Interviewer: The target is a PRC-barrel domain-containing protein from the Asgard group: MSQNNTPPFEMGKLVGKIVADKKNQKLGKVFKIEEIKDKKTNIPKPHLLVLVKKFLRTDIIVVVDANKILKTDDFHVWLDLSKEDFEREVRETRALISLMRG

The starting minibinder has 91 residues: DLDDLFNKEFAKEIYDGLKDNKKFKEYLKDMGAEEFINHLYNRFKSKMFKETIKDLVKSAKSPKEAAENIADRLQALFNLSGIQLKELKKQ

Backbone model:
């Protein structure tokens, strides 16, 4: 029986999914998908805009290249990033935001 | 070592990487270039700030590349700020 049920991976369907690391630790949620030009190649590449919510902290967006996606299912996007590396990106992003007018 | 890097010339190099970005110019509407450069330099006085971004800075091959990398990250954040505000207001 031939099934026509394996659509190509579609980035838009990722919006709202839980973003997790390899050990299934929650990192955030997919807020939006954006094509962003790689400065060195000038070629637009899909990126995940990951909404990060922390207790008693302002929500922020962390940008992750879609090439970091290991796999997805109905509810999750798993990244080829450790939680430690992702949390470093969160801290760096917050620090860089502080340069935007303090 | 990092203290020697975070000087006013480094702040100027970051500004130079941002100055042509449309969203950054909109952000600077009422602030001159020198005022922004001084703002960056004042932020460099924070030990916690420098420690937080040290890996980003150390991954660069030179002070100029480090400044360019920071400017690139800031441009991305400036470009996103309008998107974030619009999407959050829909909630």
């Amino acid at each position: 029986m031939s099934q026509n049920n394996t659509p190509p991976f579609e980035m838009g369907k990722l919006v709202g999914k839980i973003v997790a690391d390899k050990k299934n630790q929650k990192l955030g949620k997919v807020f939006k998908i954006e094509e962003i030009k790689d400065k060195k190649t000038n070629i637009p590449k899909p990126h995940l805009l990951v909404l990060v919510k922390k207790f008693l902290r302002t929500d922020i967006i962390v940008v992750v290249d879609a090439n970091k996606i290991l796999k997805t299912d109905d509810f999750h996007v798993w990244l080829d990033l450790s939680k430690e590396d992702f949390e470093r990106e969160v801290r760096e992003t917050r620090a860089l935001i502080s340069l935007m007018r303090g | 070592d990092l203290d020697d890097l975070f000087n006013k010339e480094f702040a100027k190099e970051i500004y130079d990487g941002l100055k042509d970005n449309k969203k950054f110019k909109e952000y600077l509407k009422d602030m001159g270039a020198e005022e922004f450069i001084n703002h960056l330099y004042n932020r460099f006085k924070s030990k916690m700030f420098k420690e937080t971004i040290k890996d980003l800075v150390k991954s660069a091959k030179s002070p100029k590349e480090a400044a360019e990398n920071i400017a690139d990250r800031l441009q991305a954040l400036f470009n996103l700020s309008g998107i974030q505000l619009k999407e959050l207001k829909k909630q």

Where does it sit?

Designer: Mainly along the target's helix from R88 to M100, charged at one end and hydrophobic at the other, and on nearby strands bearing F31, L49 and I61. Every structure and binding effect we discuss is computed, not measured.

Interviewer: We begin with binder mutations R43K, T52G, N79Q and L85F. R43 touches target S98 and L99, T52 touches R91 and A95, and the others lack steady contacts. Does it then bind more or less avidly?

Designer: More avidly, the prediction suggests, so this becomes the parent, the design we build on. K43 hydrogen-bonds to the S98 backbone, G52 and Q79 graze the target, and F85 meets I97, M100 and R101. That added hydrophobic cover may help, but no mutation is isolated.

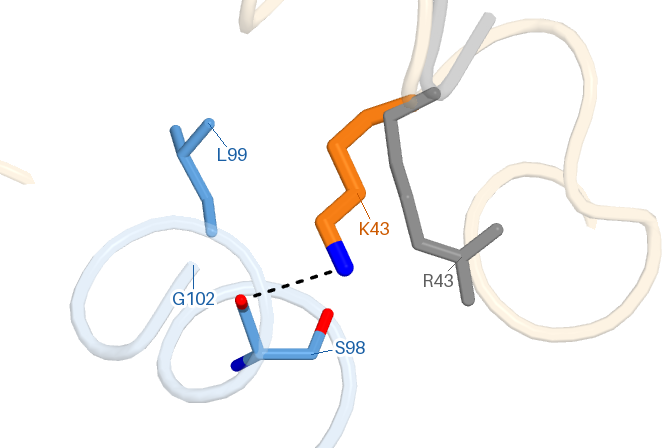
R43K beside target S98, L99 and G102, with the old side chain gray, the new orange and target residues blue. Throughout, dashed lines are the polar contacts of just the one model drawn; only those that persist from model to model count as bonds in the text.

Interviewer: Loop residue Q84 touches target I61 and I97. Does Q84D make a better binder?

Designer: Yes, a better predicted binder, and our new parent. D84 has no steady contact, so the gain may be indirect: binder F24 and F36 now reach target M100.

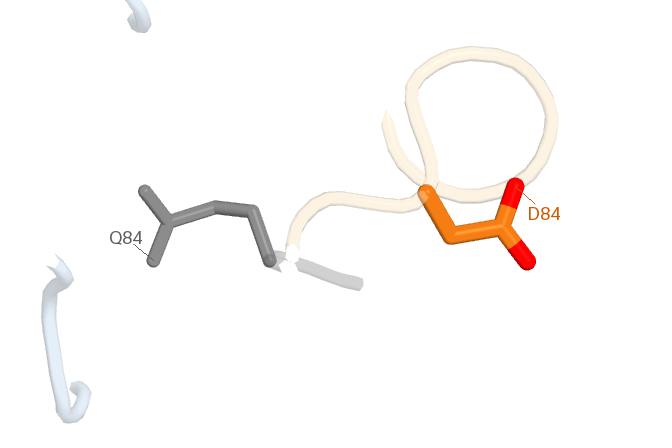
Q84D, with the old binder laid onto the new pose and no target residue near enough to draw.

Interviewer: Next come K43Q, D55K, L56V and L74I. The old residues touch target L99 and R101, R88, E92, and L96 and M100, respectively. Would this bind less well than the parent?

Designer: Yes, far less well, as modelled. Q43 loses the hydrogen bond to R101, and K55 puts positive charge beside R88. Either could contribute.

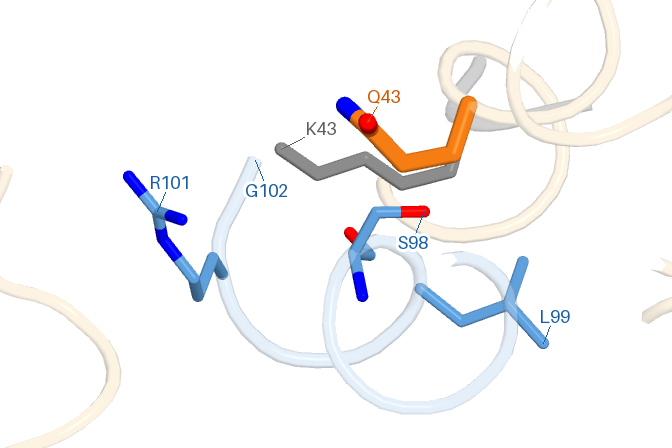
K43Q with target S98, L99, R101 and G102.

Interviewer: R73, on helix 5, forms salt bridges with target E89 and E92 and leans on L96. Does R73L strengthen, weaken or preserve binding?

Designer: It greatly weakens it, by this estimate, and no reliable pose emerges. Leucine cannot pair with those glutamates, which probably help position the binder.

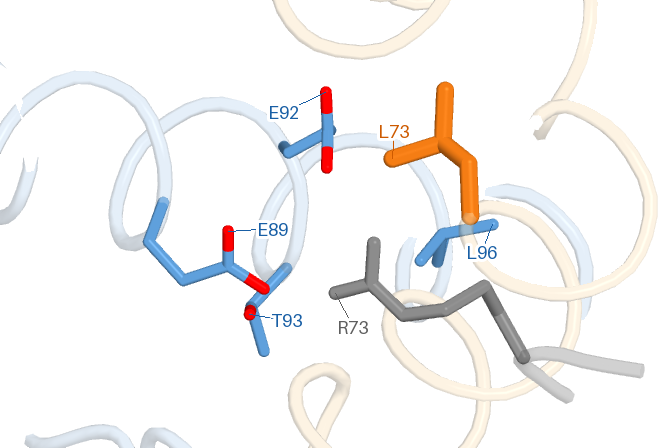
R73L laid onto the earlier pose, with target E89, E92, T93 and L96.

Interviewer: Neighboring D72 forms a salt bridge with target K39. After D72L, is binding more or less avid?

Designer: Less avid, in the prediction. Leucine still touches K39, suggesting that the charge pairing is what counts.

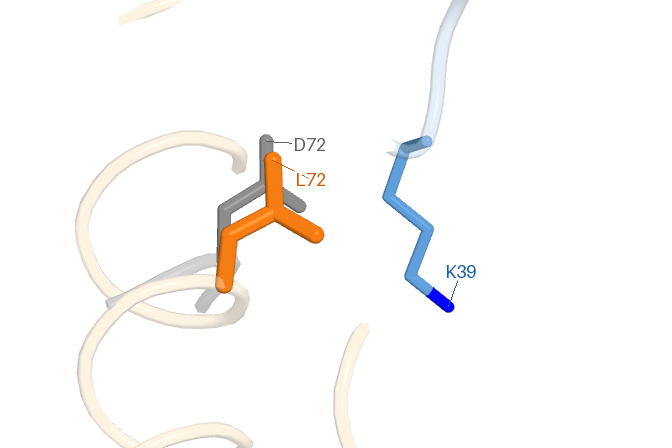
D72L with target K39.

Interviewer: Consider F49Y, L56R, D72Y and L77K. F49 rests on target A95 and L99, L56 on E92, D72 on K39, and L77 on L96. Is this a better binder?

Designer: No, it is predicted to be far worse, with no dependable pose. Putting lysine against L96 and losing the K39 salt bridge are both plausible causes.

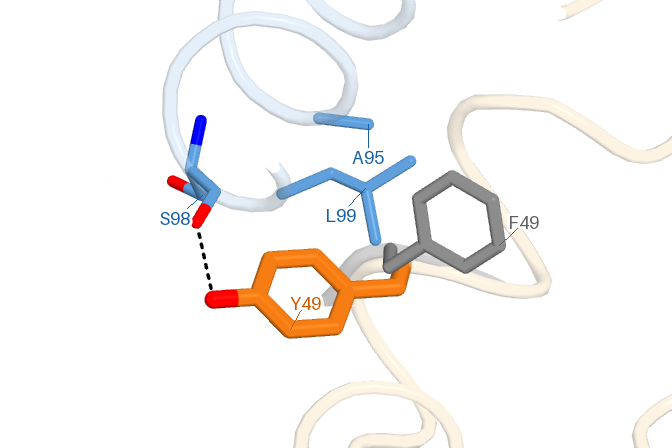
F49Y with target A95, S98 and L99.

Interviewer: What about G17N, F44L, G52A and I53K? G17 has no steady partner, F44 meets target L99, G52 skims the target helix, and I53 covers A95 and L96. Would this bind less well?

Designer: Yes, computed binding falls sharply. L44 keeps L99, but K53 loses steady contact. I suspect lysine suits that hydrophobic patch poorly, though the other mutations may contribute.

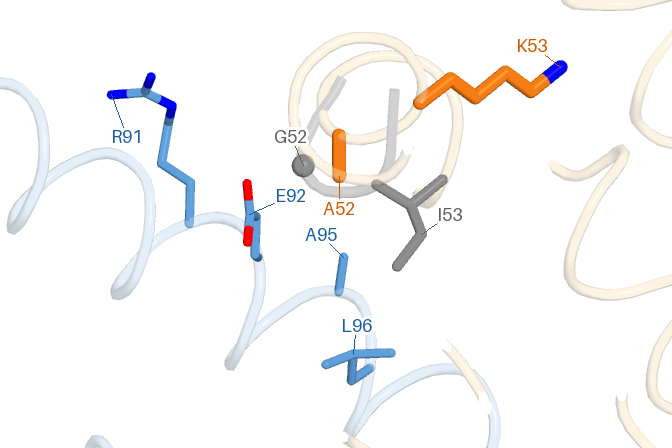
G52A and I53K with target R91, E92, A95 and L96.

Interviewer: L77, on helix 5, lies against target L96. What is your best estimate for L77A?

Designer: Weaker binding, by this estimate. Alanine makes no steady contact, presumably being too short to reach.

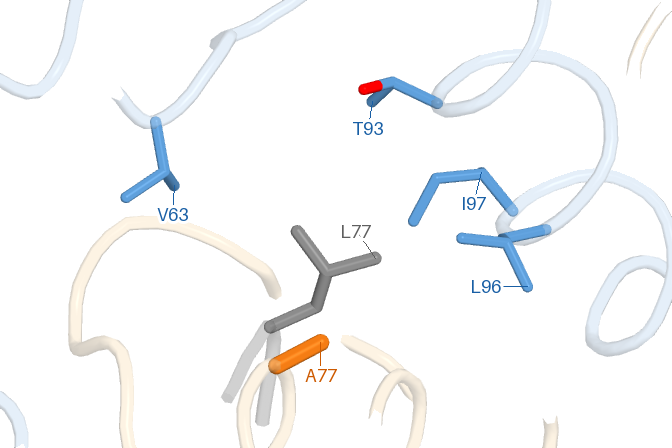
L77A with target V63, T93, L96 and I97.

Interviewer: This round combines L74I, Q79N, F85L and L88F. L74 touches target L96 and M100, Q79 grazes E34, F85 meets M100, and L88 holds I97, R101 and G102. More or less avid?

Designer: Much less avid, as modelled. I74 and L85 leave M100, as do binder F24 and F36, while F88 moves to target L51. The grip around the end of the target helix seems to unravel.

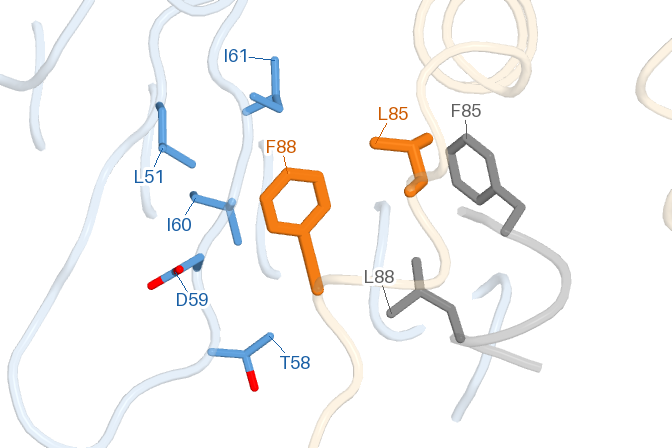
L88F and F85L, with the old binder laid onto the new pose, near target L51, T58, D59, I60 and I61.

Interviewer: Take H39F, L56A, R73L and K89L. H39 and K89 hydrogen-bond to the target backbone at L99 and G102, L56 touches E92, and R73 pairs with E89 and E92. Do they improve the binder?

Designer: No, the prediction is far worse, and the pose is uncertain. R73L does that alone, so we learn little about the others.

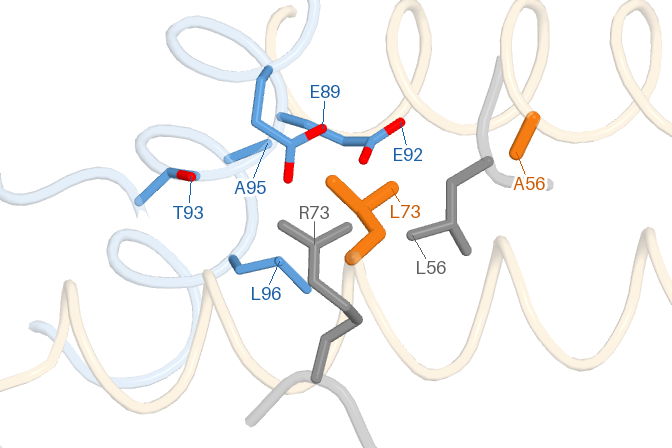
R73L and L56A laid onto the earlier pose, with target E89, E92, T93, A95 and L96.

Interviewer: L74, on helix 5, sits against target L96 and M100. Would L74W bind less well than the parent?

Designer: Yes, far less well, by computation. Tryptophan contacts L96 and L99 and gains a backbone hydrogen bond, but it loses M100, as do binder F24 and F36. Isoleucine in the round with L88F shows a similar shift, so leucine's shape probably matters.

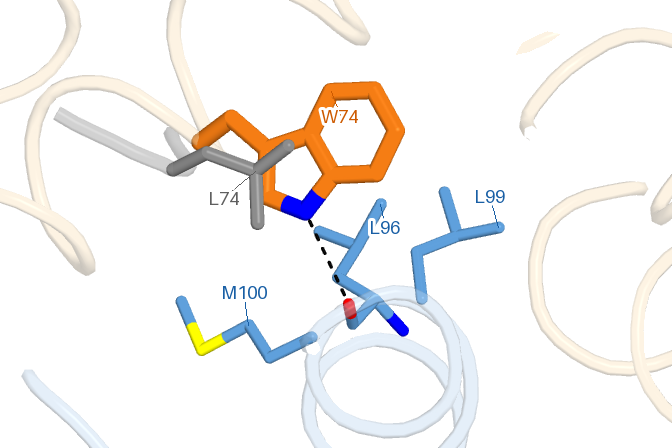
L74W with target L96, L99 and M100.

Interviewer: Now H39D, L80M, S81N and L88W. H39 bonds to target L99, L80 touches I36, L49 and V63, S81 bonds to K32 and E34, and L88 holds I97 and the tail. Stronger, weaker or preserved?

Designer: Much weaker, by this estimate. Without a trustworthy pose, the contacts cannot tell us why.

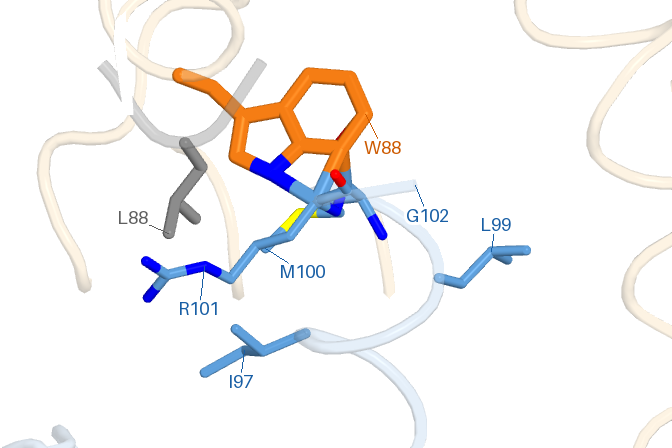
L88W with target I97, L99, M100, R101 and G102.

Interviewer: L80A alone shortens that loop residue facing target I36, L49 and V63. Is binding more or less avid?

Designer: More avid, the prediction says, and this becomes the parent. A80 keeps only L49, but binder L77 gains target T93, Q79 gains I36, and H39 gains G102. A smaller side chain may let its neighbors settle closer.

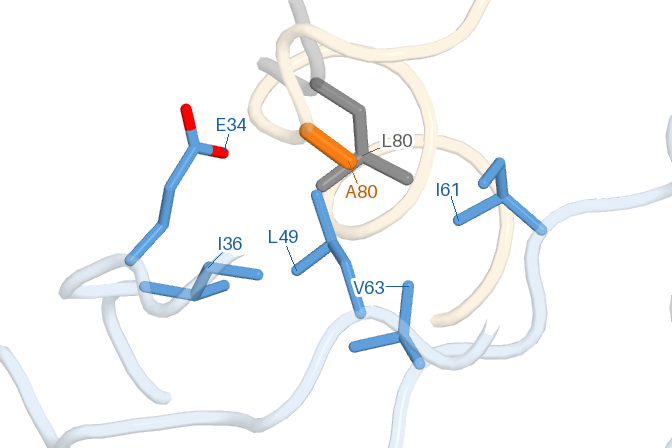
L80A with target E34, I36, L49, I61 and V63.

Interviewer: G52, on helix 4, only brushes target R91, E92 and A95. Does G52L make a better binder?

Designer: No, a worse one, as predicted. Leucine does rest on R91 and A95, so the contacts don't explain the loss. Perhaps the helices fit best with little between them.

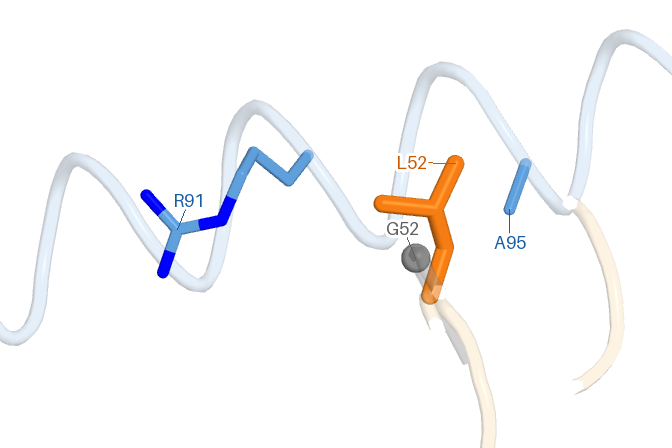
G52L with target R91 and A95.

Interviewer: Nearby L56 now just grazes target E92. Would L56V bind less well?

Designer: No, it is expected to bind about as well, and the parent stays. Valine contacts E92 while binder I53 loses A95, possibly an even trade.

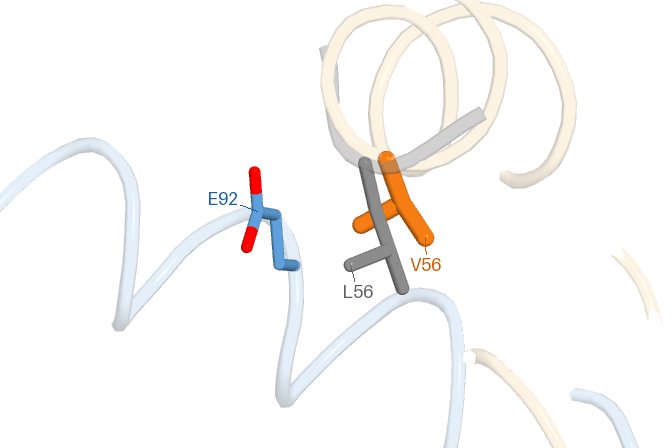
L56V with target E92.

Interviewer: D55, on the same helix, forms a salt bridge with target R88. Does D55L strengthen, weaken or preserve binding?

Designer: It preserves it, by this estimate, and is not carried forward. Leucine still lies against R88, so this salt bridge looks dispensable.

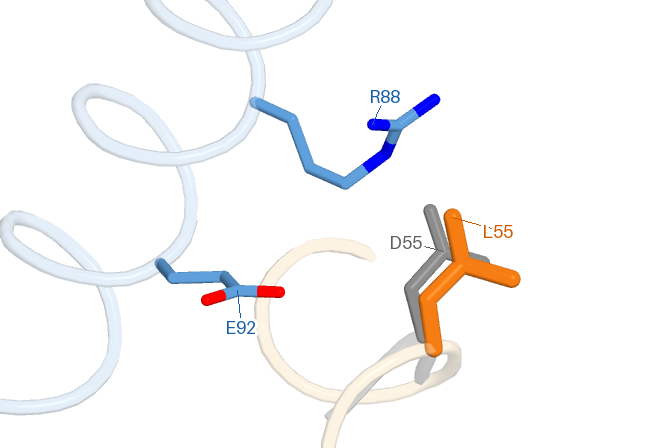
D55L with target R88 and E92.

Interviewer: Consider Y27S, G52H, Q79Y and G82V. Y27 holds target M100, Q79 touches I36 and bonds to K37, and G52 and G82 skim the helix and strands, respectively. More or less avid?

Designer: Less avid, as modelled. H52 meets R91 and V82 meets I61, but S27 loses M100 and Y79 loses the K37 hydrogen bond. Those losses, or bulk at 52, could be responsible.

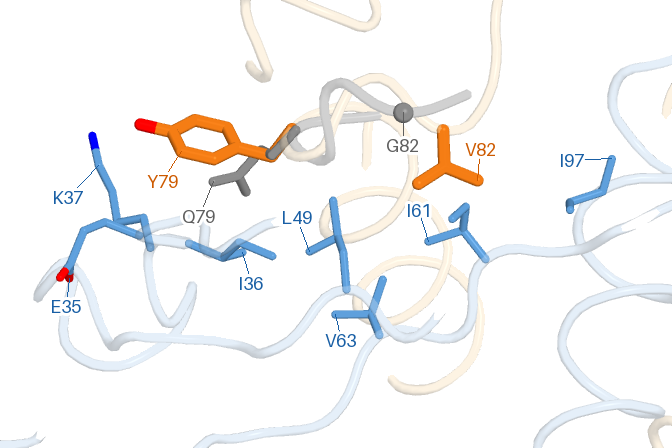
Q79Y and G82V with target E35, I36, K37, L49, I61, V63 and I97.

Interviewer: Which design comes out best?

Designer: The one carrying R43K, T52G, N79Q, L80A, Q84D and L85F, predicted to bind far better than the start: DLDDLFNKEFAKEIYDGLKDNKKFKEYLKDMGAEEFINHLYNKFKSKMFKEGIKDLVKSAKSPKEAAENIADRLQALFQASGIDFKELKKQ

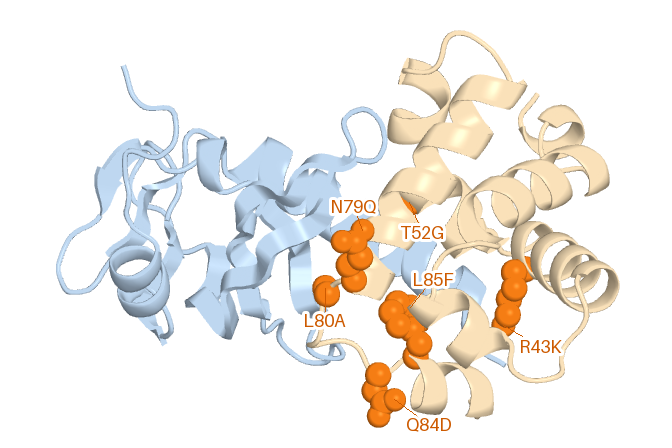
The final complex, with the target pale blue, the binder pale orange and side chains that differ from the start as orange spheres.

Interviewer: What does this target want from a binder?

Designer: The predictions favor hydrophobic cover over target L96, L99 and M100. Single mutations support leucine at binder positions 74 and 77, while Y27, F49, I53, F85 and L88 have support only from contacts and combined mutations. They also favor arginine at 73 facing target E89 and E92, and aspartate at 72 facing K39. In the modelled complex, binder H39, K43, Q79 and S81 add hydrogen bonds to the target's tail and strands.

Small residues are favored at binder positions 52 and 80, while 55 tolerates leucine and 56 valine. Avoid removing the charges at 72 and 73, enlarging 74 to tryptophan, shortening 77 and, more tentatively, placing lysine against the hydrophobic patch.